Q: One tryptophan stands out on this target, sitting in a helix among mostly greasy neighbours. The target is a group II intron maturase-specific domain-containing protein from Bacillota, and the binder is a nanobody. What does the site look like? Here are the two sequences.
Target: MREIRKRNKLYSLEELADIMNPILRGWANYFIKFCASEARKILDFVNLTLVRFIRFKYKTVKRSKAKAFRYLVRMAKAQPNLFYHWQMGIRPTIG
Starting nanobody: QVQLVESGGGVVQAGGSLRLSCAASGSSSRALTMAWYRQAPGNVRRLVAAIFVKNNGTNYEDSVRGRFTISRDNAENTVSLQMNSLKPEDTAIYYCNVISLDEEELELLFSWGQGTQVTVSS

Computed backbone of the complex, before any changes:
Amino acid sequence: MREIRKRNKLYSLEELADIMNPILRGWANYFIKFCASEARKILDFVNLTLVRFIRFKYKTVKRSKAKAFRYLVRMAKAQPNLFYHWQMGIRPTIG
Amino acid sequence: QVQLVESGGGVVQAGGSLRLSCAASGSSSRALTMAWYRQAPGNVRRLVAAIFVKNNGTNYEDSVRGRFTISRDNAENTVSLQMNSLKPEDTAIYYCNVISLDEEELELLFSWGQGTQVTVSS
Repeated sequence: MREIRKRNKLYSLEELADIMNPILRGWANYFIKFCASEARKILDFVNLTLVRFIRFKYKTVKRSKAKAFRYLVRMAKAQPNLFYHWQMGIRPTIG
Repeated sequence: QVQLVESGGGVVQAGGSLRLSCAASGSSSRALTMAWYRQAPGNVRRLVAAIFVKNNGTNYEDSVRGRFTISRDNAENTVSLQMNSLKPEDTAIYYCNVISLDEEELELLFSWGQGTQVTVSS
């Protein structure tokens, strides 16, 4: 995620999902089989990483982690299948 | 920072073999996954094979299953892709990828090599 942010080319969320989903599927399949609590922790970190990506991509939320988080929550409600871990129920939620 | 150096690409005839190698250096972050992606012209970068550091479990794209083998050498901190029975549709730039967890910054770090060209002629 950090390297992608530094390349001066900002991927759309759809493009980012295409890159990440195969790895997310692999992580879900292997980590859930071995250690479900560790898998959930790592997949929650994916959502936090996406918030940082949104803050760099959109100036209106750049200075507000809370606004960027709410943007991601709205995206996850509108497109619950965009990222693989969202389909598994590991979605950004308020509360 | 993780630095990745790829090698082993080249030109080969259909049915031939190549072995790609990637050396990772300079990281203090905990590696979770080592992988190879490929990108053909006009297409998005797609996963070819991944190996999960904790249990050495592997995952392969369906089109390469049985032909490609990903392996890892923990002592040398390298990941390799043995590519057998190569086909023209395997032609692409192959990228080494390492995903690490930075617990201090609460984020995942995606590190990429510069890519190595694999060309399979018919």

A: The tryptophan is the target's W27. Around it lie the target's I23, G26 and Y30, with F45, V46 and L48 further along and basic residues R2, R5, R7 and R52 at the edges. The nanobody reaches W27 from all three binding loops: T33 in CDR1 hydrogen-bonds to it, while F52 in CDR2 and I99 and L108 in CDR3 pack against it. Numbering simply counts along each chain, so it won't match standard antibody schemes. All the structures and verdicts here are computed, not measured: each call on binding is a prediction that rests on a modelled interface.

Q: Let's start in CDR2 with a single mutation, T58→G. What does T58 do, and how does glycine fare?

A: In the starting design, the binder's T58 has no lasting contact with the target. Even so, the glycine version is predicted to diminish binding, so the starting design remains the baseline. The model doesn't place G58 reliably, and the contacts don't explain the loss. One possibility is that glycine, the most flexible residue, loosens the loop.

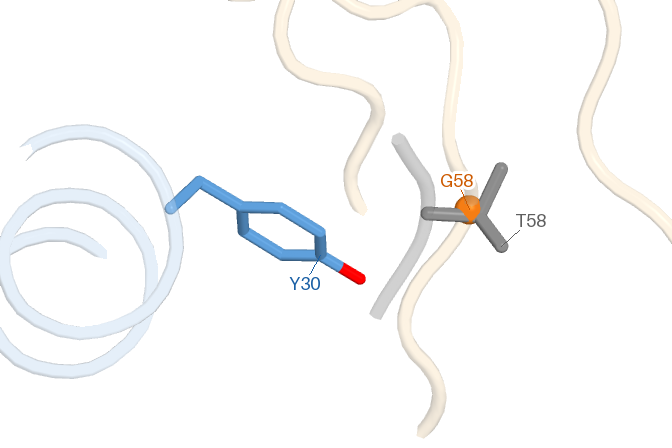
Close-up of T58→G laid onto the earlier design's pose, with the old side chain gray, the new one orange and the target's Y30 blue. Each close-up shows one of several predicted models, with close polar atoms joined by dashes; the text follows the consensus of the predictions, so the two can differ.

Q: The next round makes three mutations together: T33→R, L106→W and S111→R. The binder's T33 holds the hydrogen bond to the target's W27, L106 packs against the target's F45, and S111 only grazes the target's E3. What is predicted?

A: The trio is expected to reduce affinity, and the baseline stands. None of the three new side chains settles into a trustworthy position, so there are no new contacts to read. All three replacements are much bulkier, and two add positive charge near a site that already has several arginines. Either could hurt, but the round can't say which mutation is to blame.

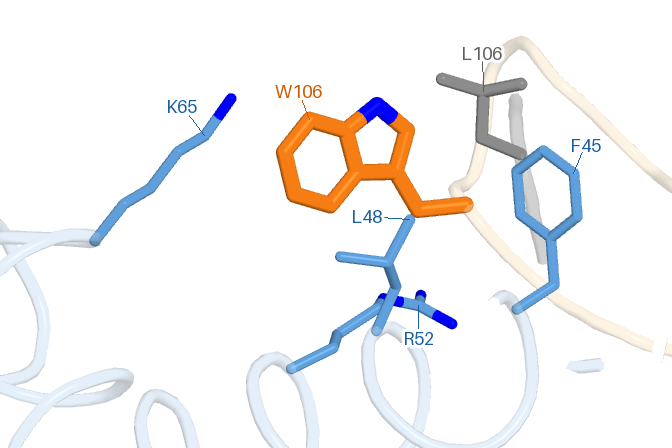
Close-up of L106→W, with the target's F45, L48, R52 and K65.

Q: Now another CDR3 trio: E103→Y, L106→K and E107→I. The binder's E103 has no steady partner and L106 lies on the target's F45. E107 looks valuable, with salt bridges to the target's R2, R5 and R52. Does giving those up matter?

A: The set is predicted to boost binding by a large margin, and all three mutations go into the new baseline. Y103 and K106 both pack against the target's F45, and I107 rests on the target's L48, T49 and R52. The whole pose shifts, and the binder's L32 now also meets W27. A likely reading is that added nonpolar and aromatic contact more than repays the lost salt bridges. Since the three arrive together, none can claim the gain alone.

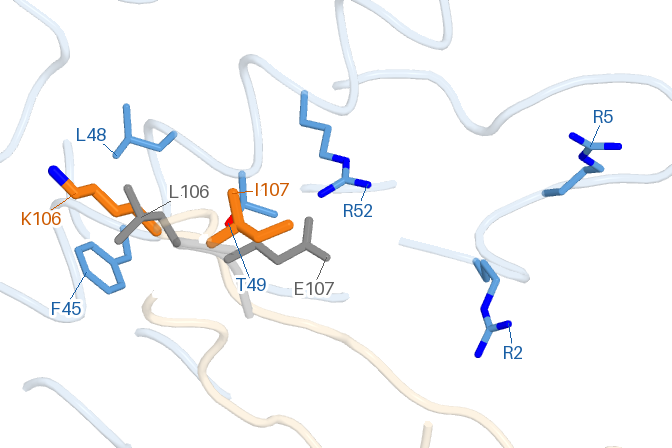
Close-up of L106→K and E107→I, with the target's R2, R5, F45, L48, T49 and R52.

Q: On that baseline, F52→Y changes a CDR2 residue that packs on the target's G26, W27 and Y30. What does one extra hydroxyl do?

A: Very little: predicted affinity is essentially unchanged, and the baseline keeps F52. Y52 packs on the same three target residues. The aromatic ring is probably what counts here, and tyrosine preserves it.

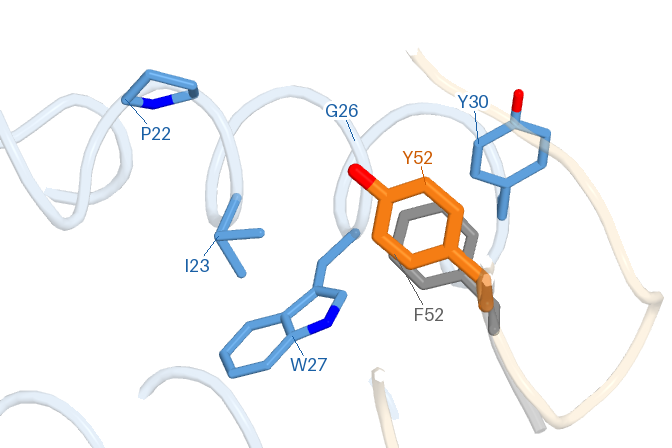
Close-up of F52→Y, with the target's P22, I23, G26, W27 and Y30.

Q: Then what about F52→M, which swaps the same ring for a flexible, still greasy chain?

A: This one is expected to reduce affinity severely, so F52 stays in the baseline. The model finds no dependable position for M52 over G26, W27 and Y30. Set beside the tyrosine result, this suggests that being hydrophobic isn't enough at position 52, and that a flat ring suits the target's aromatic W27 and Y30 better.

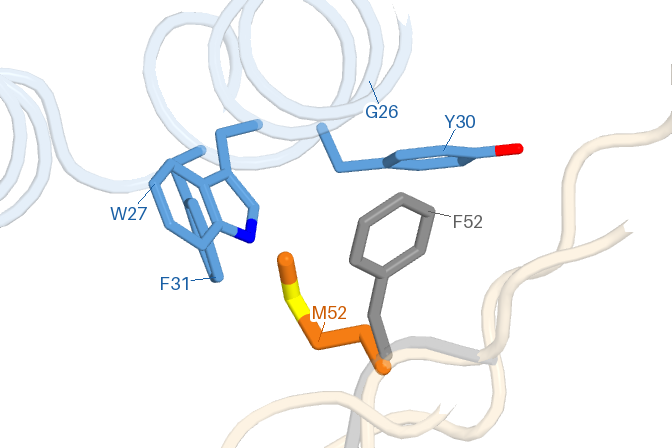
Close-up of F52→M laid onto the earlier design's pose, with the target's G26, W27, Y30 and F31.

Q: Back to CDR3 and I107→L. The binder's I107 covers the target's L48, T49 and R52. Does the shape of the side chain matter?

A: Not noticeably. The prediction holds level, and the baseline keeps I107. L107 packs on the same three target residues, as one might expect from two side chains of equal size and similar greasiness.

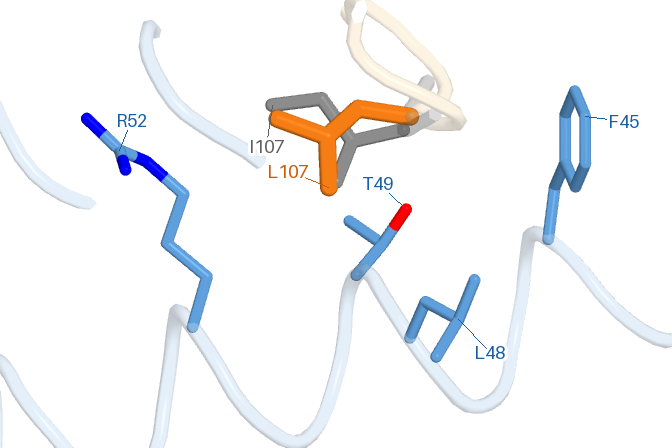
Close-up of I107→L, with the target's F45, L48, T49 and R52.

Q: Next door is L108→S. The binder's L108 packs on the target's W27 and V46, and its backbone hydrogen-bonds to T49. What happens when the side chain becomes small and polar?

A: It is predicted to diminish binding, and L108 remains in the baseline. The backbone bond to T49 survives, and the serine side chain gains a hydrogen bond to the backbone of the target's I42. But the packing on W27 and V46 is gone. The pose shifts too: the binder's L32 leaves W27, and Y37 moves from the target's I19 to I23. The lost greasy contact is the probable cost, and one new hydrogen bond doesn't seem to cover it.

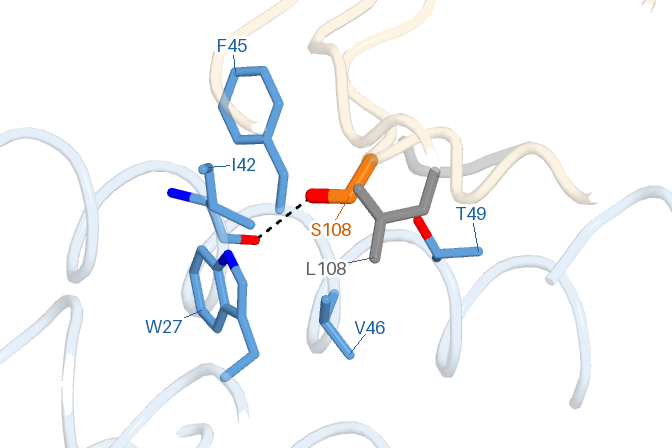
Close-up of L108→S, with the target's W27, I42, F45, V46 and T49.

Q: Position 58 again, now with T58→L. In the current baseline, the backbone of T58 hydrogen-bonds to the target's Y30. Can leucine take its place?

A: It can, as far as the prediction goes: binding comes out about the same, and the baseline keeps T58. L58 shows no steady contact with the target, and even the backbone bond to Y30 drops out of the model. That bond therefore seems to contribute little.

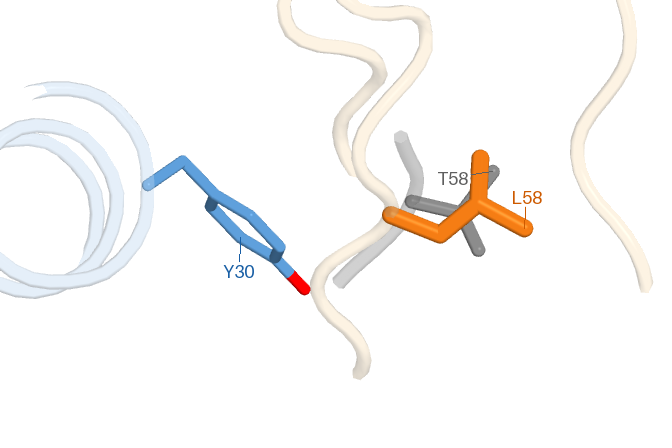
Close-up of T58→L, with the target's Y30.

Q: N55→F is a bigger change in CDR2. The binder's N55 just brushes the target's Y30. What does a phenylalanine find there?

A: It finds a cluster of rings. The mutation is predicted to boost binding, and F55 joins the baseline. It packs on the target's Y30, F31 and F34, where asparagine had almost nothing to hold. An aromatic side chain among aromatic neighbours is a natural match, and because this mutation is tested alone, the predicted gain belongs to it.

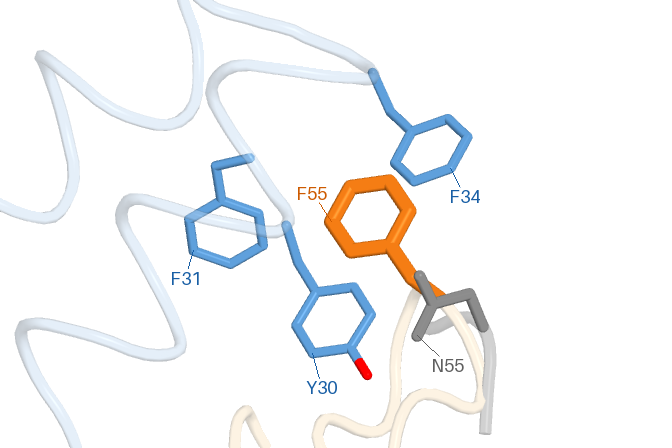
Close-up of N55→F, with the target's Y30, F31 and F34.

Q: Two residues along, G57→P stiffens the loop. The binder's G57 has only a marginal contact with the target's Y30. Does proline help?

A: It makes no real difference to the predicted affinity, so G57 stays in the baseline. P57 does pack on Y30, the binder's F52 picks up F31, and L108 picks up F45. In exchange, the binder's F55 lets go of F31. The gains and the loss may simply offset each other.

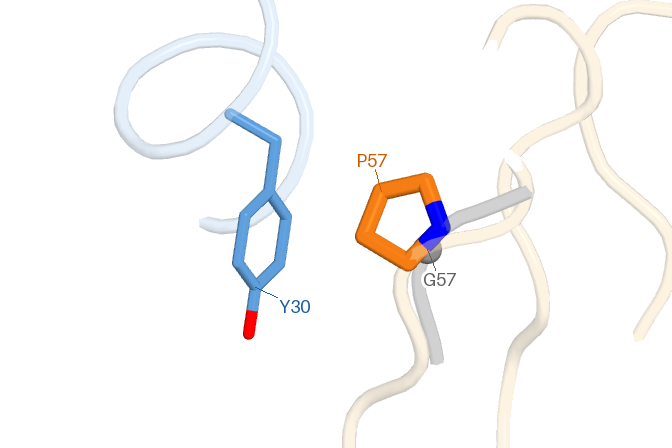
Close-up of G57→P, with the target's Y30.

Q: The next round combines A31→V, F55→G and T58→P. The binder's A31 touches nothing steadily, F55 sits on the target's Y30, F31 and F34, and the backbone of T58 bonds to Y30. How does the combination do?

A: It is expected to reduce affinity, and the baseline is unchanged. V31 still has no steady contact, while G55 and P58 each make only slight contact with Y30. There are gains elsewhere, with the binder's R30 forming a salt bridge to the target's E38 and L108 reaching F45. Removing the ring at 55 is a plausible cause, given what adding it does, but the round doesn't separate the three.

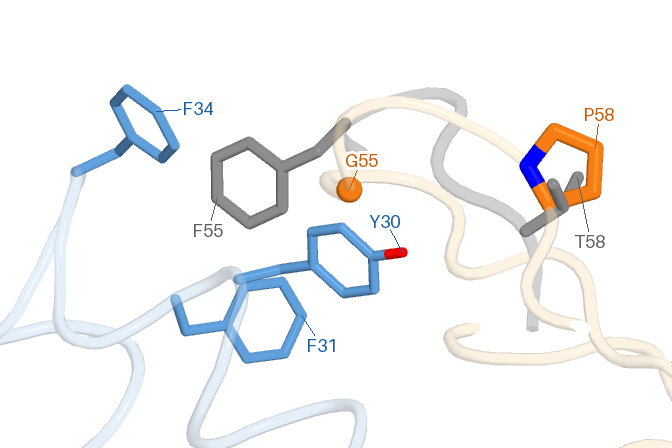
Close-up of F55→G and T58→P, with the target's Y30, F31 and F34.

Q: Another trio: L32→Y, A50→I and K106→Y. The binder's L32 packs on the target's W27 and I42, A50 comes close to I23, and K106 lies along F45. What do the larger side chains bring?

A: Together they are predicted to diminish binding, so none is kept. Y32 hydrogen-bonds to the target's E38 and still packs on I42, but it loses W27. I50 makes only a glancing contact with W27, and Y106 trades F45 for L48. The pose shifts, and the binder's framework residues Y37 and V44 lose their contacts with the target's I19 and Y11. The extra bulk may be pushing the nanobody out of place, though which mutation does so is unclear.

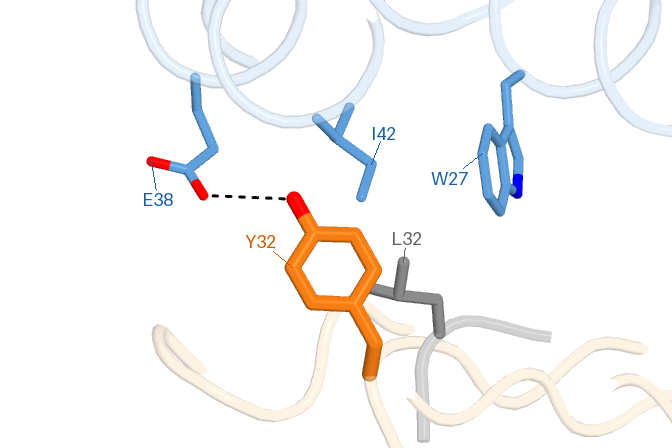
Close-up of L32→Y, with the target's W27, E38 and I42.

Q: T33→S looks minimal. The binder's T33 hydrogen-bonds to the target's W27, and serine keeps the hydroxyl. Is that enough?

A: Apparently not: serine is expected to reduce affinity, and T33 stays. S33 only skims the target's I23 and W27, the hydrogen bond is absent from the model, and the binder's V44 loses Y11. Serine could form the same kind of bond in principle, so the missing methyl group may matter by helping to hold the side chain in place.

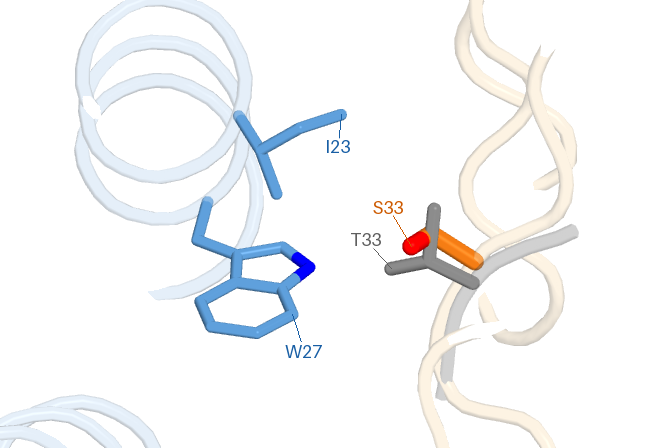
Close-up of T33→S, with the target's I23 and W27.

Q: Now L32→R, I99→L and I107→F in one round. The binder's L32 packs on the target's W27 and I42, I99 on I23 and W27, and I107 on L48, T49 and R52. Does the target's E38 welcome an arginine?

A: It does in the model, where R32 forms a salt bridge with E38 and still packs on W27. Yet the round as a whole is predicted to diminish binding, and the baseline holds. L99 has only faint contact with I23 and W27, F107 keeps T49 and R52 but loses L48, and the binder's L108 comes away from W27. Thinner greasy contact around W27 is a reasonable suspect, with the blame shared among three mutations.

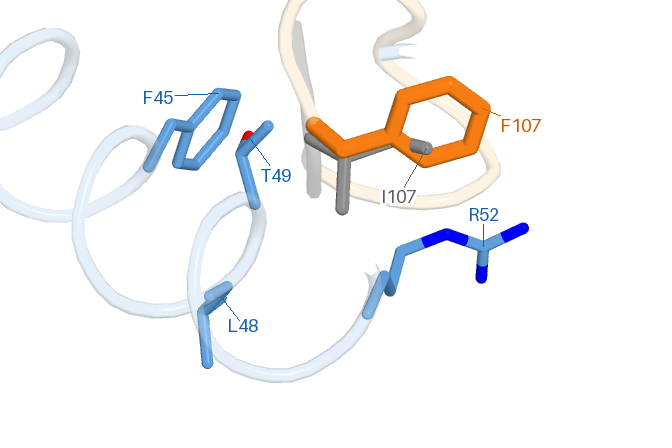
Close-up of I107→F, with the target's F45, L48, T49 and R52.

Q: S28→L is in CDR1, where the binder's S28 has no steady contact with the target. Does a greasy side chain reach anything?

A: No, and the predicted affinity barely moves, so S28 remains. L28 has no steady contact either. The binder's L108 does gain packing on the target's F45, but that brings no visible benefit. Position 28 probably lies too far from the target to count for much.

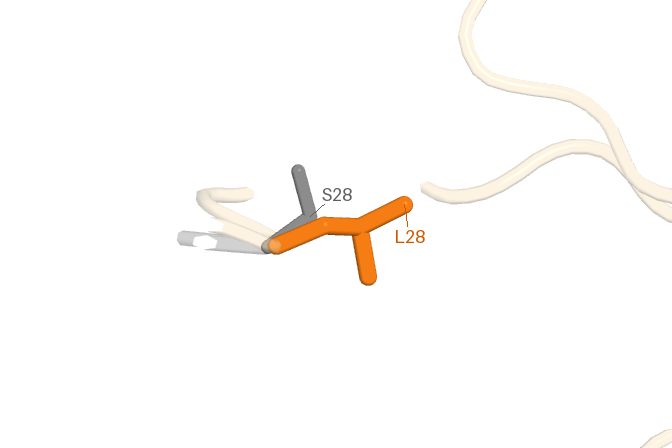
Close-up of S28→L, where no target residue is close enough to be drawn.

Q: Next come G57→A, T58→S and I107→F together. The binder's G57 grazes the target's Y30, the backbone of T58 bonds to it, and I107 packs on L48, T49 and R52. What is the verdict?

A: A tie: the prediction matches the baseline, which stays as it is. A57 packs on Y30, S58 only grazes it, and the neighbouring N59 of the binder now packs on Y30 and hydrogen-bonds to it. F107 again keeps T49 and R52 without L48. In this company, then, phenylalanine at 107 looks tolerable, which makes it a less likely culprit in the earlier round with L32→R and I99→L.

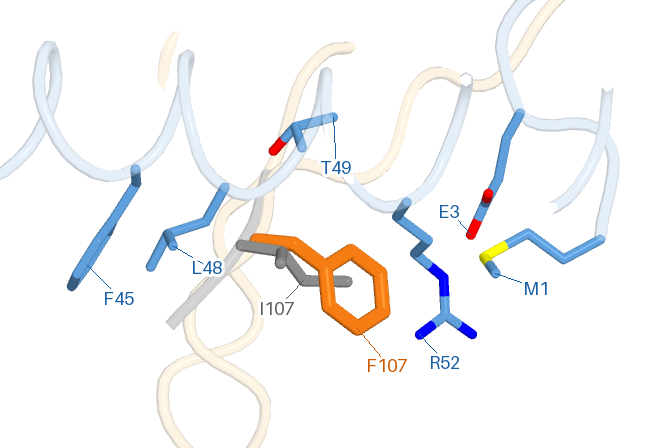
Close-up of I107→F, with the target's M1, E3, F45, L48, T49 and R52.

Q: And L101→A? The binder's L101 packs on the target's F45, so this seems to trim a useful contact.

A: Even so, it is predicted to boost binding, and A101 enters the baseline. The alanine still touches F45, while the binder's Y103 gains packing on the target's E38, K41 and I42. The smaller side chain may free room for the tyrosine to spread over this patch.

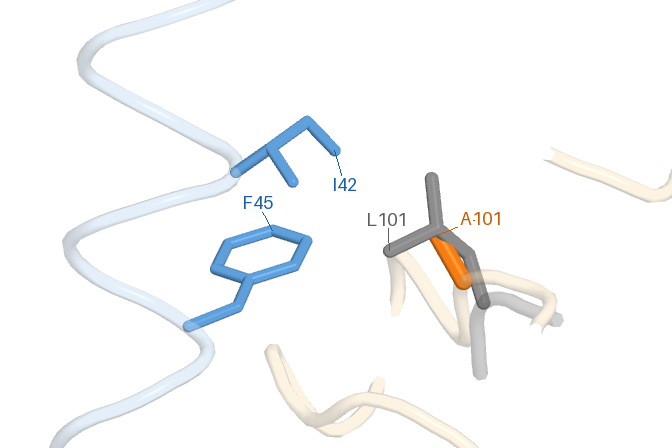
Close-up of L101→A, with the target's I42 and F45.

Q: So which design comes out on top, and what does it carry?

A: The best is this latest baseline, with five mutations relative to the start: N55→F, L101→A, E103→Y, L106→K and E107→I. It is predicted to bind far better than the starting nanobody, though the modelled interface earns only moderate confidence.
Final nanobody: QVQLVESGGGVVQAGGSLRLSCAASGSSSRALTMAWYRQAPGNVRRLVAAIFVKFNGTNYEDSVRGRFTISRDNAENTVSLQMNSLKPEDTAIYYCNVISADYEEKILLFSWGQGTQVTVSS

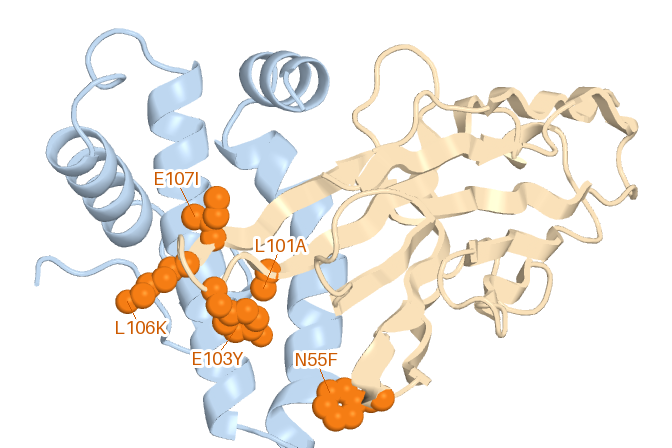
The whole final complex, with the target pale blue, the nanobody pale orange and the side chains that differ from the start shown as orange spheres.

Q: What, then, does this target want from a binder?

A: The predictions favor a broad greasy and aromatic surface centred on the target's W27. At position 52, keep an aromatic ring: phenylalanine and tyrosine do equally well, and methionine fails badly. At 55, phenylalanine suits the target's Y30, F31 and F34. At 33, threonine is favored, since even serine costs predicted affinity.

In CDR3, 108 wants a large greasy side chain such as leucine, not serine. Position 107 accepts isoleucine or leucine, and phenylalanine was tolerated in one combination. Position 101 does better small, beside a tyrosine at 103 that, in the final model, also hydrogen-bonds to the target's E38. The case for Y103, K106 and I107 is strong only as a set, because they were never tested apart.

Some positions are forgiving. Position 28 hardly matters, 57 accepts proline, and 58 accepts leucine but not glycine. Leucine at 32 looks worth keeping, though both of its replacements came with other mutations.

As for what to avoid, don't chase charge for its own sake. The design improved after giving up salt bridges to the target's arginines, and new ones to E38 appeared in rounds that lost ground. Be wary, too, of adding bulk at several positions at once. All of this describes what the models prefer, and only an experiment can show whether the nanobody binds.